# Shaping a nanobody against TusB

The target is the sulfurtransferase TusB from *Pseudoalteromonas*.

Target sequence: MSIGTIHIFSKPASYYNSLQIEQLLANNDVVLLTADACYDHATYRQLPAKGYMLSHCALARGIATDYGYTLIDDNEWVTLIDNAEKSITW

Starting nanobody, numbered sequentially along its chain: EVKLVESGGGLVQPGGSLRLSCAASGFTISSYIMGWYRQTPGKQRDLVADISTGGSAYYGDSVKGRFTISRDNTKNTVYLQMNSLKPEDTAVYYCAADDILDPAPTYWGQGTQVTVSS

In silico complex, binder last:
């Protein structure tokens, strides 16, 4: 199974609310939370896609558990990019 | 068949130590994020520790400084060293493996009971 698009978010979901993110997700798309998006993990978890969170972003923000996300480091981020069809930074 | 088998749980007094092992079969752990989670009755599983493919560790706040996760890719095994154990560490501990390239769910072991009481 291959990864389609990696959707990378750096802000709380409300920042993007006019973009209707759920409608832009294909079946094999995934979501990566970086920076301040990690604070809004509960909202992003509702998206119908596998979720990732950068571990150093979560650590820096005091995120105490993974909340159902796969925590990845920079090496795994590179691996995701290398194996995805494309990436979109929002 | 993918299989994760936890071992090393048991009864221990407060302040004591245990070392958990998680042996994987049916796949090699080298390309997986491996983790330990724990669950008490009626609660969701909480992250205890994760270890990246490159060996970087992330710990839950309640265990930081007391627990150490490590991986041995040559033995296809992940470990959790638990020191300074407290009664609140009592839980079923689960091993988990996540293939970051697969949108499918994380693989889970059957769990091993850790009980900390005098």
């Amino acid at each position: 199974m291959s990864i389609g698009t990696i959707h990378i978010f750096s802000k709380p979901a409300s920042y993007y609310n006019s973009l209707q993110i759920e409608q832009l997700l294909a079946n094999n798309d995934v979501v990566l939370l970086t920076a301040d998006a990690c604070y809004d993990h509960a909202t992003y978890r509702q998206l119908p896609a596998k979720g990732y969170m950068l571990s150093h972003c979560a650590l820096a923000r005091g995120i105490a558990t993974d909340y159902g996300y796969t925590l990845i480091d920079d090496n795994e981020w590179v691996t995701l990019i290398d194996n995805a069809e494309k990436s979109i930074t929002w | 068949e993918v299989k994760l088998v936890e071992s090393g749980g048991g009864l221990v007094q407060p302040g004591g130590s245990l070392r958990l092992s998680c042996a994987a079969s049916g796949f090699t752990i080298s390309s997986y994020i491996m983790g330990w989670y724990r669950q008490t009755p009626g609660k969701q599983r909480d992250l205890v520790a994760d270890i990246s493919t490159g060996g970087s560790a992330y710990y839950g706040d309640s265990v930081k400084g007391r627990f150490t996760i490590s991986r041995d890719n040559t033995k296809n095994t992940v470990y959790l060293q638990m020191n300074s154990l407290k009664p609140e560490d009592t839980a079923v501990y689960y091993c988990a493996a996540d293939d970051i390239l697969d949108p499918a769910p994380t693989y889970w072991g059957q769990g091993t009971q850790v009980t900390v009481s005098s």

Every structure and binding effect here is a computed prediction, not a measurement.

## Trial 1

Binder D98 forms a salt bridge with target K50 and a hydrogen bond with T70; binder A104 grazes that lysine. D98S with A104G: keep or toss?

Prediction: Toss; binding worsens greatly. No reliable pose emerges. Losing the charge pair or loosening CDR3 with glycine could be responsible.

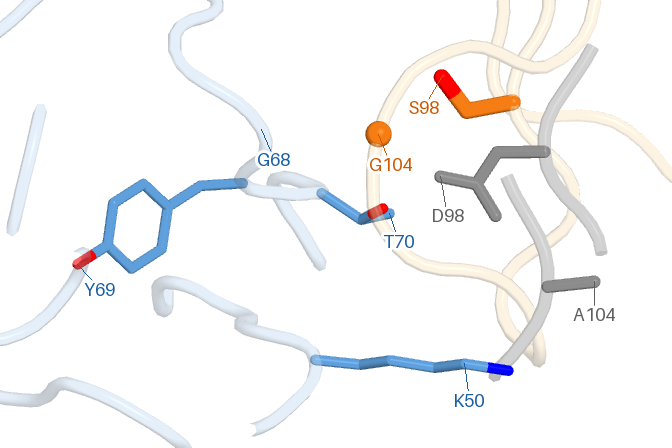
D98S and A104G (old side chains gray, new orange) near target K50 and T70 (blue). Throughout, dashed lines are the polar contacts of just the one model drawn; the discussion ignores those that don't recur across predictions.

## Trial 2

Binder I33 touches target E76, to which binder T53 makes a backbone hydrogen bond. Is I33H with T53L harmful or helpful?

Prediction: Neither, apparently, so the parent stays. Histidine hydrogen-bonds to target E76 and the L71 backbone, and leucine rests against E76. The cost of burying polar groups may cancel these gains.

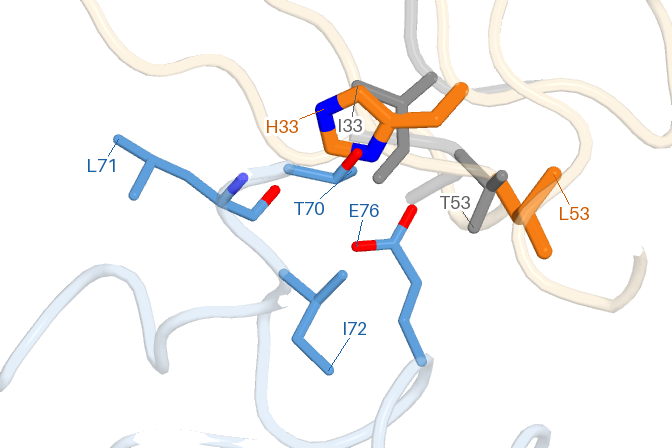
I33H and T53L near target T70, L71 and E76.

## Trial 3

Binder Y58 meets target S55, and binder L101 lies against target T79 and N83. Briefly, what do Y58E and L101Y do to binding?

Prediction: They impair it severely. The binder has no dependable placement, so contacts cannot tell us which substitution matters.

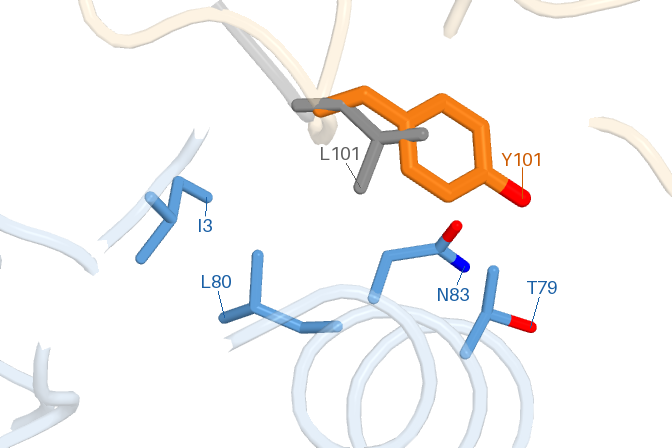
L101Y near target T79, L80 and N83.

## Trial 4

Binder D50 only brushes target L71. Could you tell me whether D50I improves affinity?

Prediction: Yes, affinity improves, and D50I joins the parent. Isoleucine settles against target L71, whose hydrophobic side chain probably suits it better than a carboxylate. Elsewhere, binder Q44 gains a hydrogen bond to target Y67, while binder D98 loses its salt bridge, which thus seems dispensable.

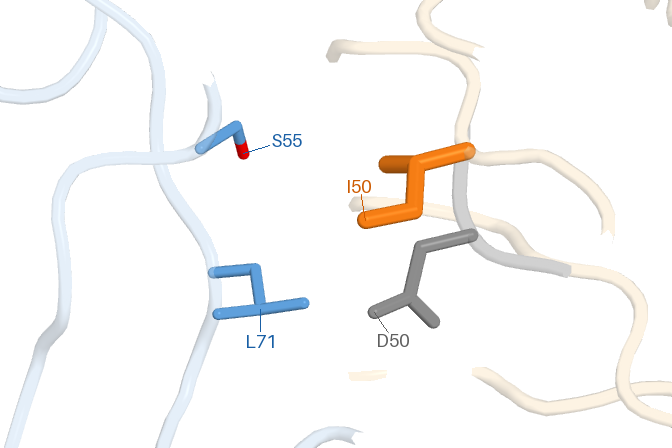
D50I near target S55 and L71.

## Trial 5

Binder A57 makes no lasting contact, and binder P103 touches target M1. If the binder carried A57L and P103W, would binding strengthen?

Prediction: Yes, it would, and both carry forward. Tryptophan spreads across target M1, N28, V30 and K50, while the leucine finds no steady partner. The broad ring is the likelier contributor, though neither substitution is tested alone.

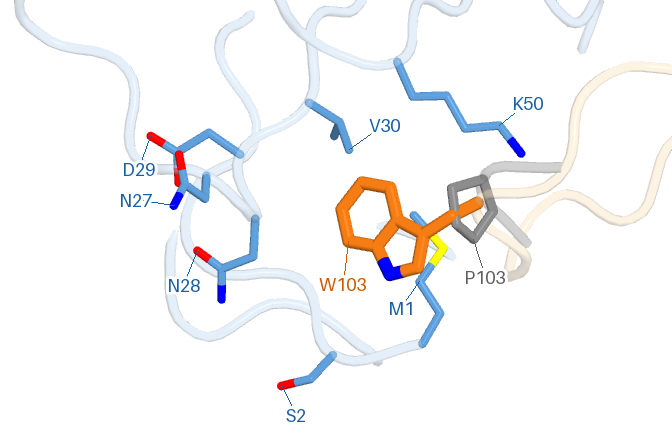
P103W near target M1, N28, V30 and K50.

## Trial 6

Binder I33 now contacts target I72 and E76; binder Y59 skims target L59. Does I33M with Y59M improve complementarity?

Prediction: No, binding worsens sharply. No trustworthy complex forms. Flexible methionines may support the binding surface less well than the branched and aromatic side chains they replace.

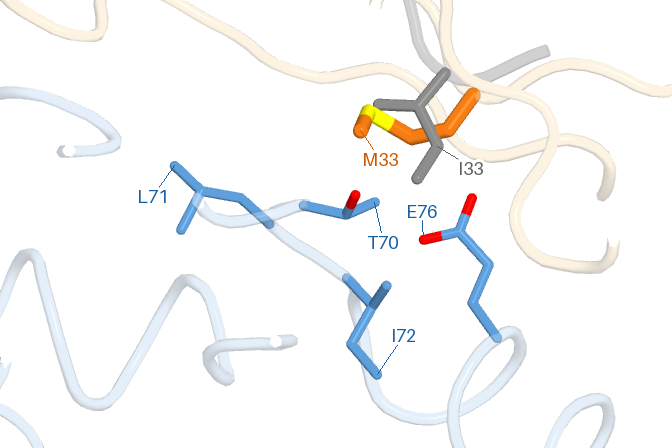
I33M near target I72 and E76.

## Trial 7

Binder I50 rests against target L71. For binding, is I50F one to keep or toss?

Prediction: Either; binding is about the same, and the parent retains isoleucine. Phenylalanine reaches target S55 as well as L71, but binder Y58 loses its contact with that serine, perhaps an even trade.

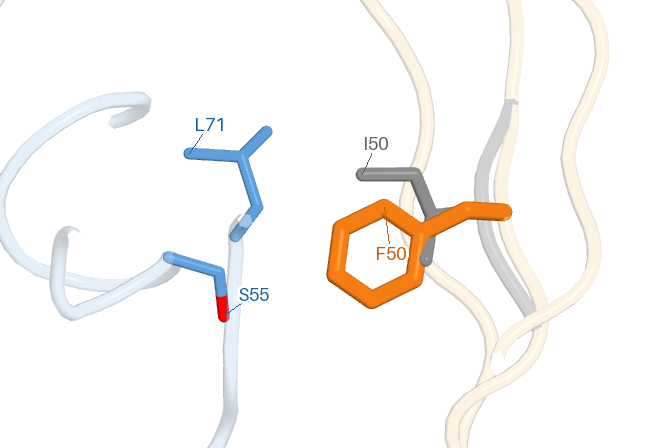
I50F near target S55 and L71.

## Trial 8

Binder G54 hardly reaches target E76, while binder Y58 contacts target S55, L59 and D73. Do G54S and Y58F harm or help?

Prediction: They help, apparently, and both enter the parent. Serine hydrogen-bonds to target D73 and N75; phenylalanine keeps the ring's contacts and adds target H56. Binder S52 and S56 also nestle against target D73. Either substitution could underlie the gain.

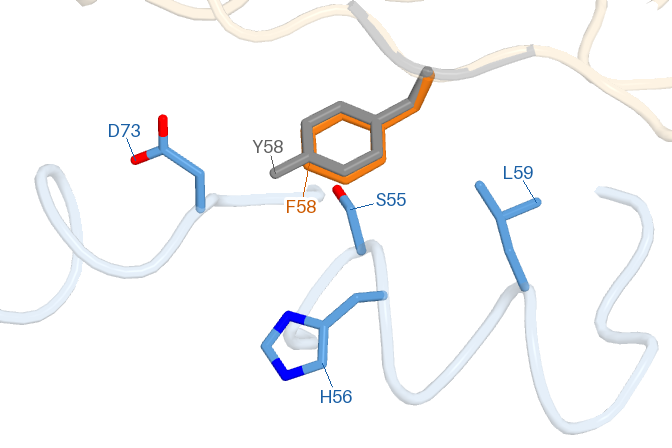
Y58F near target S55, H56, L59 and D73.

## Trial 9

Binder I50 touches target L71, and binder W103 covers target M1, N28, V30 and K50. In brief, how do I50W and W103T affect binding?

Prediction: They impair it greatly. The new tryptophan adds contacts, including a hydrogen bond to the target L71 backbone, but threonine scarcely reaches the M1 patch. Uncovering that patch, or crowding position 50, may outweigh the additions.

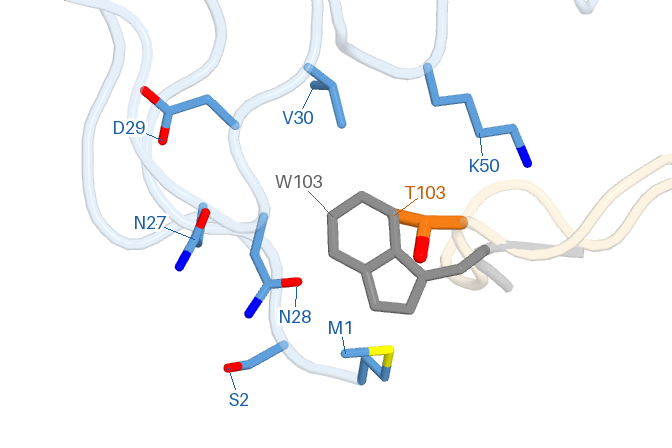
W103T near target M1, N28, V30 and K50.

## Trial 10

Binder I50 meets target L71, and binder F58 spans target S55, H56, L59 and D73. Can anyone say whether I50S with F58Q improves affinity?

Prediction: No, affinity drops steeply. Serine holds no steady contact, and glutamine retains only target L59. Polar side chains probably cover this leucine-bearing surface poorly.

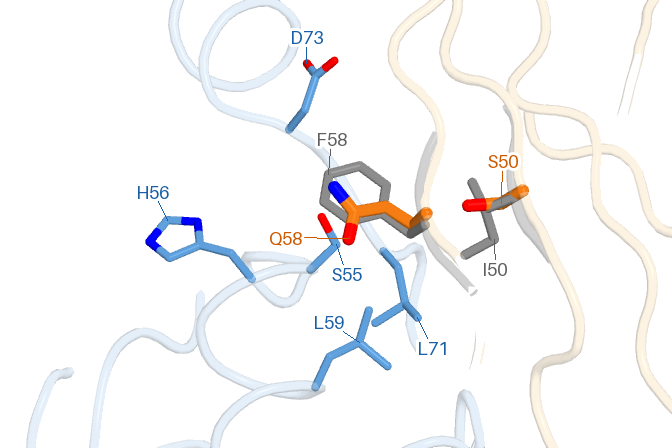
I50S and F58Q near target S55, H56, L59 and L71.

## Trial 11

Binder T53 sits against target E76, with backbone and side-chain hydrogen bonds. With T53Y, would binding get stronger?

Prediction: No, it would weaken greatly. Tyrosine gains a hydrogen bond to target T79 but loses the side-chain bond to E76, and binder S52 loses packing against target D73. A compact hydroxyl seems to fit this loop better.

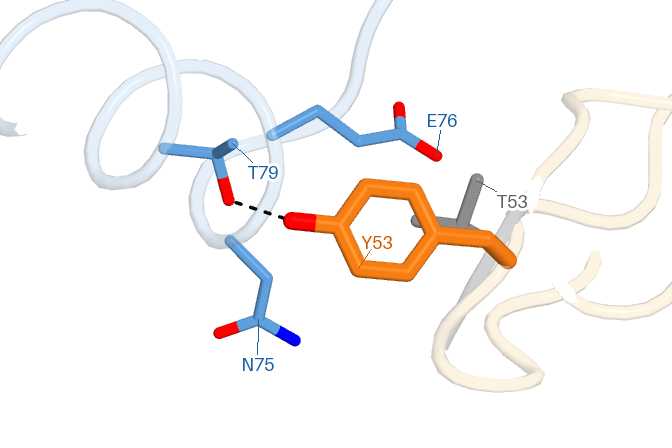
T53Y near target N75, E76 and T79.

## Trial 12

Binder L101 touches target N83, and binder W103 covers the target patch around M1 and V30. Do L101T and W103V improve the interface's fit?

Prediction: No, binding worsens. Threonine keeps target N83. Valine gains target I3 and a backbone hydrogen bond with M1 but gives up V30 and K50, suggesting that a small side chain cannot replace the ring's coverage.

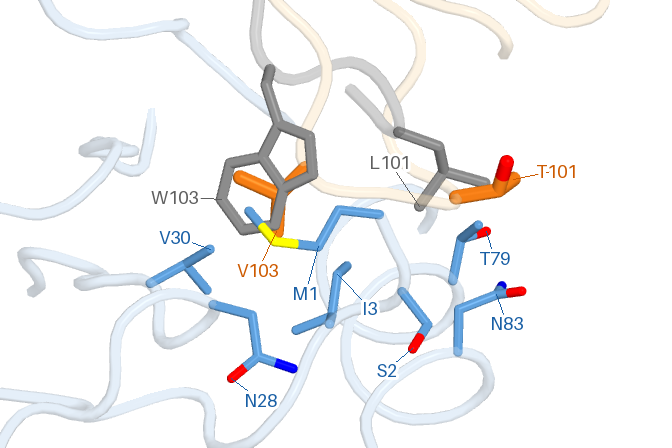
L101T and W103V near target M1, I3, V30 and N83.

## Trial 13

Binder S52 and T53 hydrogen-bond to target D73 and E76, respectively. S52K with T53N: keep or toss?

Prediction: Toss; binding is far worse, with no credible pose. Lysine looks attractive beside acidic residues, but its length may disrupt the close hydrogen bonding, as might the loss of threonine.

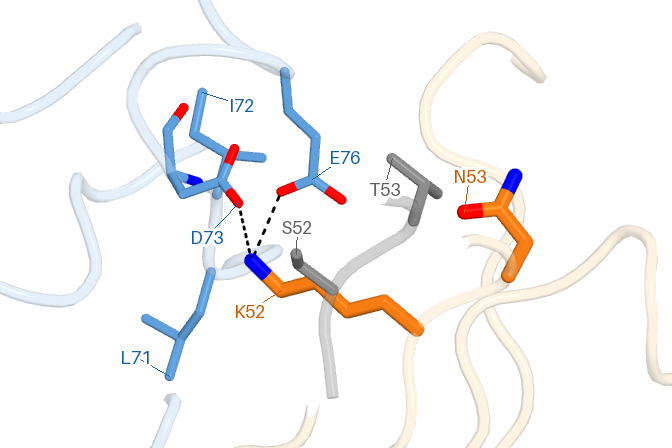
S52K and T53N near target D73 and E76.

## Trial 14

Binder I33 leans on target I72 and E76, while binder Y59 just reaches target L59. Is I33R with Y59M harmful or helpful?

Prediction: Very harmful, apparently, and the pose is uncertain. Arginine may be too long here, but trial 6 also contains Y59M, so losing the tyrosine could explain both results.

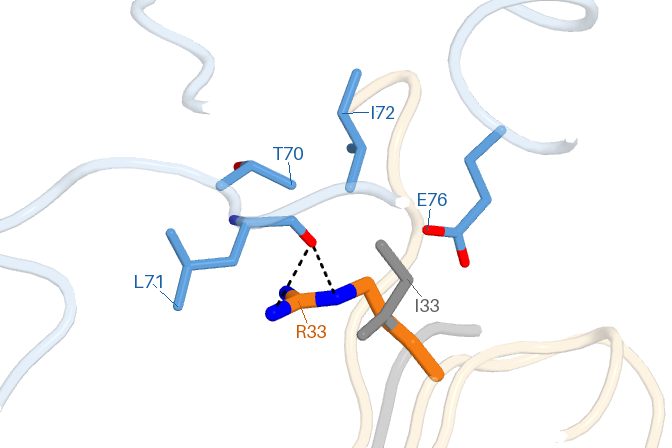
I33R near target I72 and E76.

## Trial 15

Binder I33 contacts target I72 and E76; binder W103 spans target M1, N28, V30 and K50. Quickly, what do I33V and W103V do to binding?

Prediction: They impair it severely. Binder V33 merely grazes target L71 and E76, and binder V103 keeps only target M1. Shrinking both probably leaves the interface underfilled.

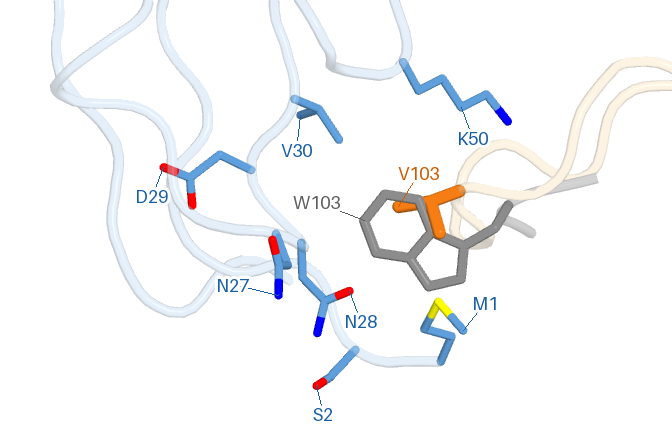
W103V near target M1, N28, V30 and K50.

## Trial 16

Binder I100 touches target E76 and T79 and makes a backbone hydrogen bond to Y52. Would you tell me whether I100L improves affinity?

Prediction: No, affinity falls sharply. Leucine keeps those contacts and adds packing with target Y52 and L80, so local contacts do not explain it. The binder may shift, since its I33 and Q44 lose target I72 and Y67, respectively.

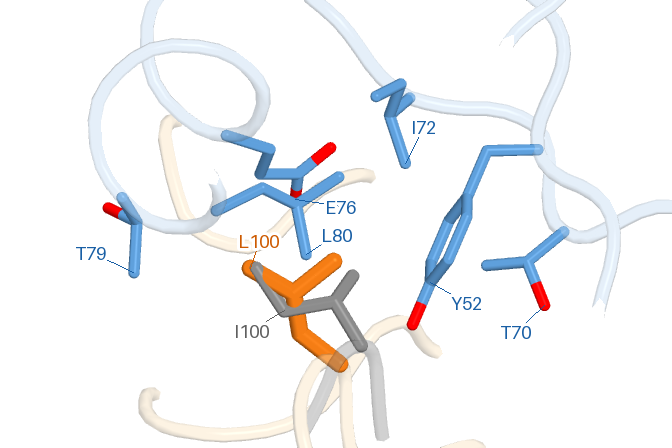
I100L near target Y52, E76, T79 and L80.

## Trial 17

Binder S52 and S56 both hydrogen-bond to target D73. If the binder carried S52F and S56D, would it hold more tightly?

Prediction: No, far more weakly. Phenylalanine contacts target I72, D73 and E76, but both hydrogen bonds disappear. The new aspartate lies close to target D73, where like charges probably repel.

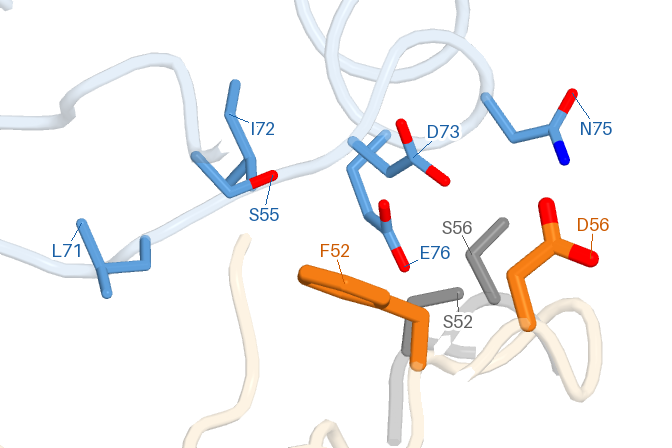
S52F and S56D near target I72, D73 and E76.

## Trial 18

Binder S54 hydrogen-bonds to target D73 and N75. Does S54D improve complementarity?

Prediction: No, binding worsens greatly, and no convincing pose remains. The likely cause is replacing a hydrogen-bond donor with a negative charge beside target D73.

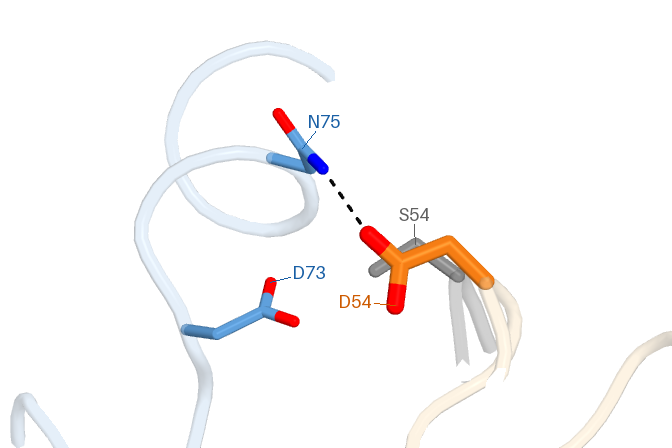
S54D near target D73 and N75.

## What this target wants

The best design is the parent from trial 8, carrying D50I, G54S, A57L, Y58F and P103W. It is predicted to bind far better than the start, with a confidently modelled interface.

Final sequence: EVKLVESGGGLVQPGGSLRLSCAASGFTISSYIMGWYRQTPGKQRDLVAIISTSGSLFYGDSVKGRFTISRDNTKNTVYLQMNSLKPEDTAVYYCAADDILDWAPTYWGQGTQVTVSS

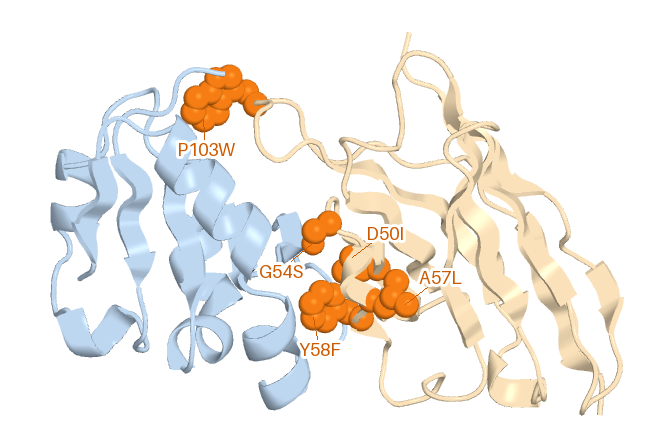
The final complex, with the target pale blue, the binder pale orange and side chains that differ from the start as orange spheres.

In CDR2, the predictions favor small hydroxyl side chains at binder positions 52, 53, 54 and 56, hydrogen-bonding to target D73, N75 and E76. They also favor a hydrophobic residue at binder 50, isoleucine or phenylalanine, against target L71, and an aromatic ring at binder 58 against the target helix bearing S55, H56 and L59.

In CDR3, they favor isoleucine at 100 and a broad tryptophan at 103, the latter covering target M1, N28, V30 and K50. Binder I33 and Y59 seem worth retaining, though that evidence comes from paired substitutions.

The predictions argue against acidic residues near target D73, bulky replacements for the small hydroxyls, and stripping away hydrophobic coverage. Extra contacts alone do not ensure better predicted binding.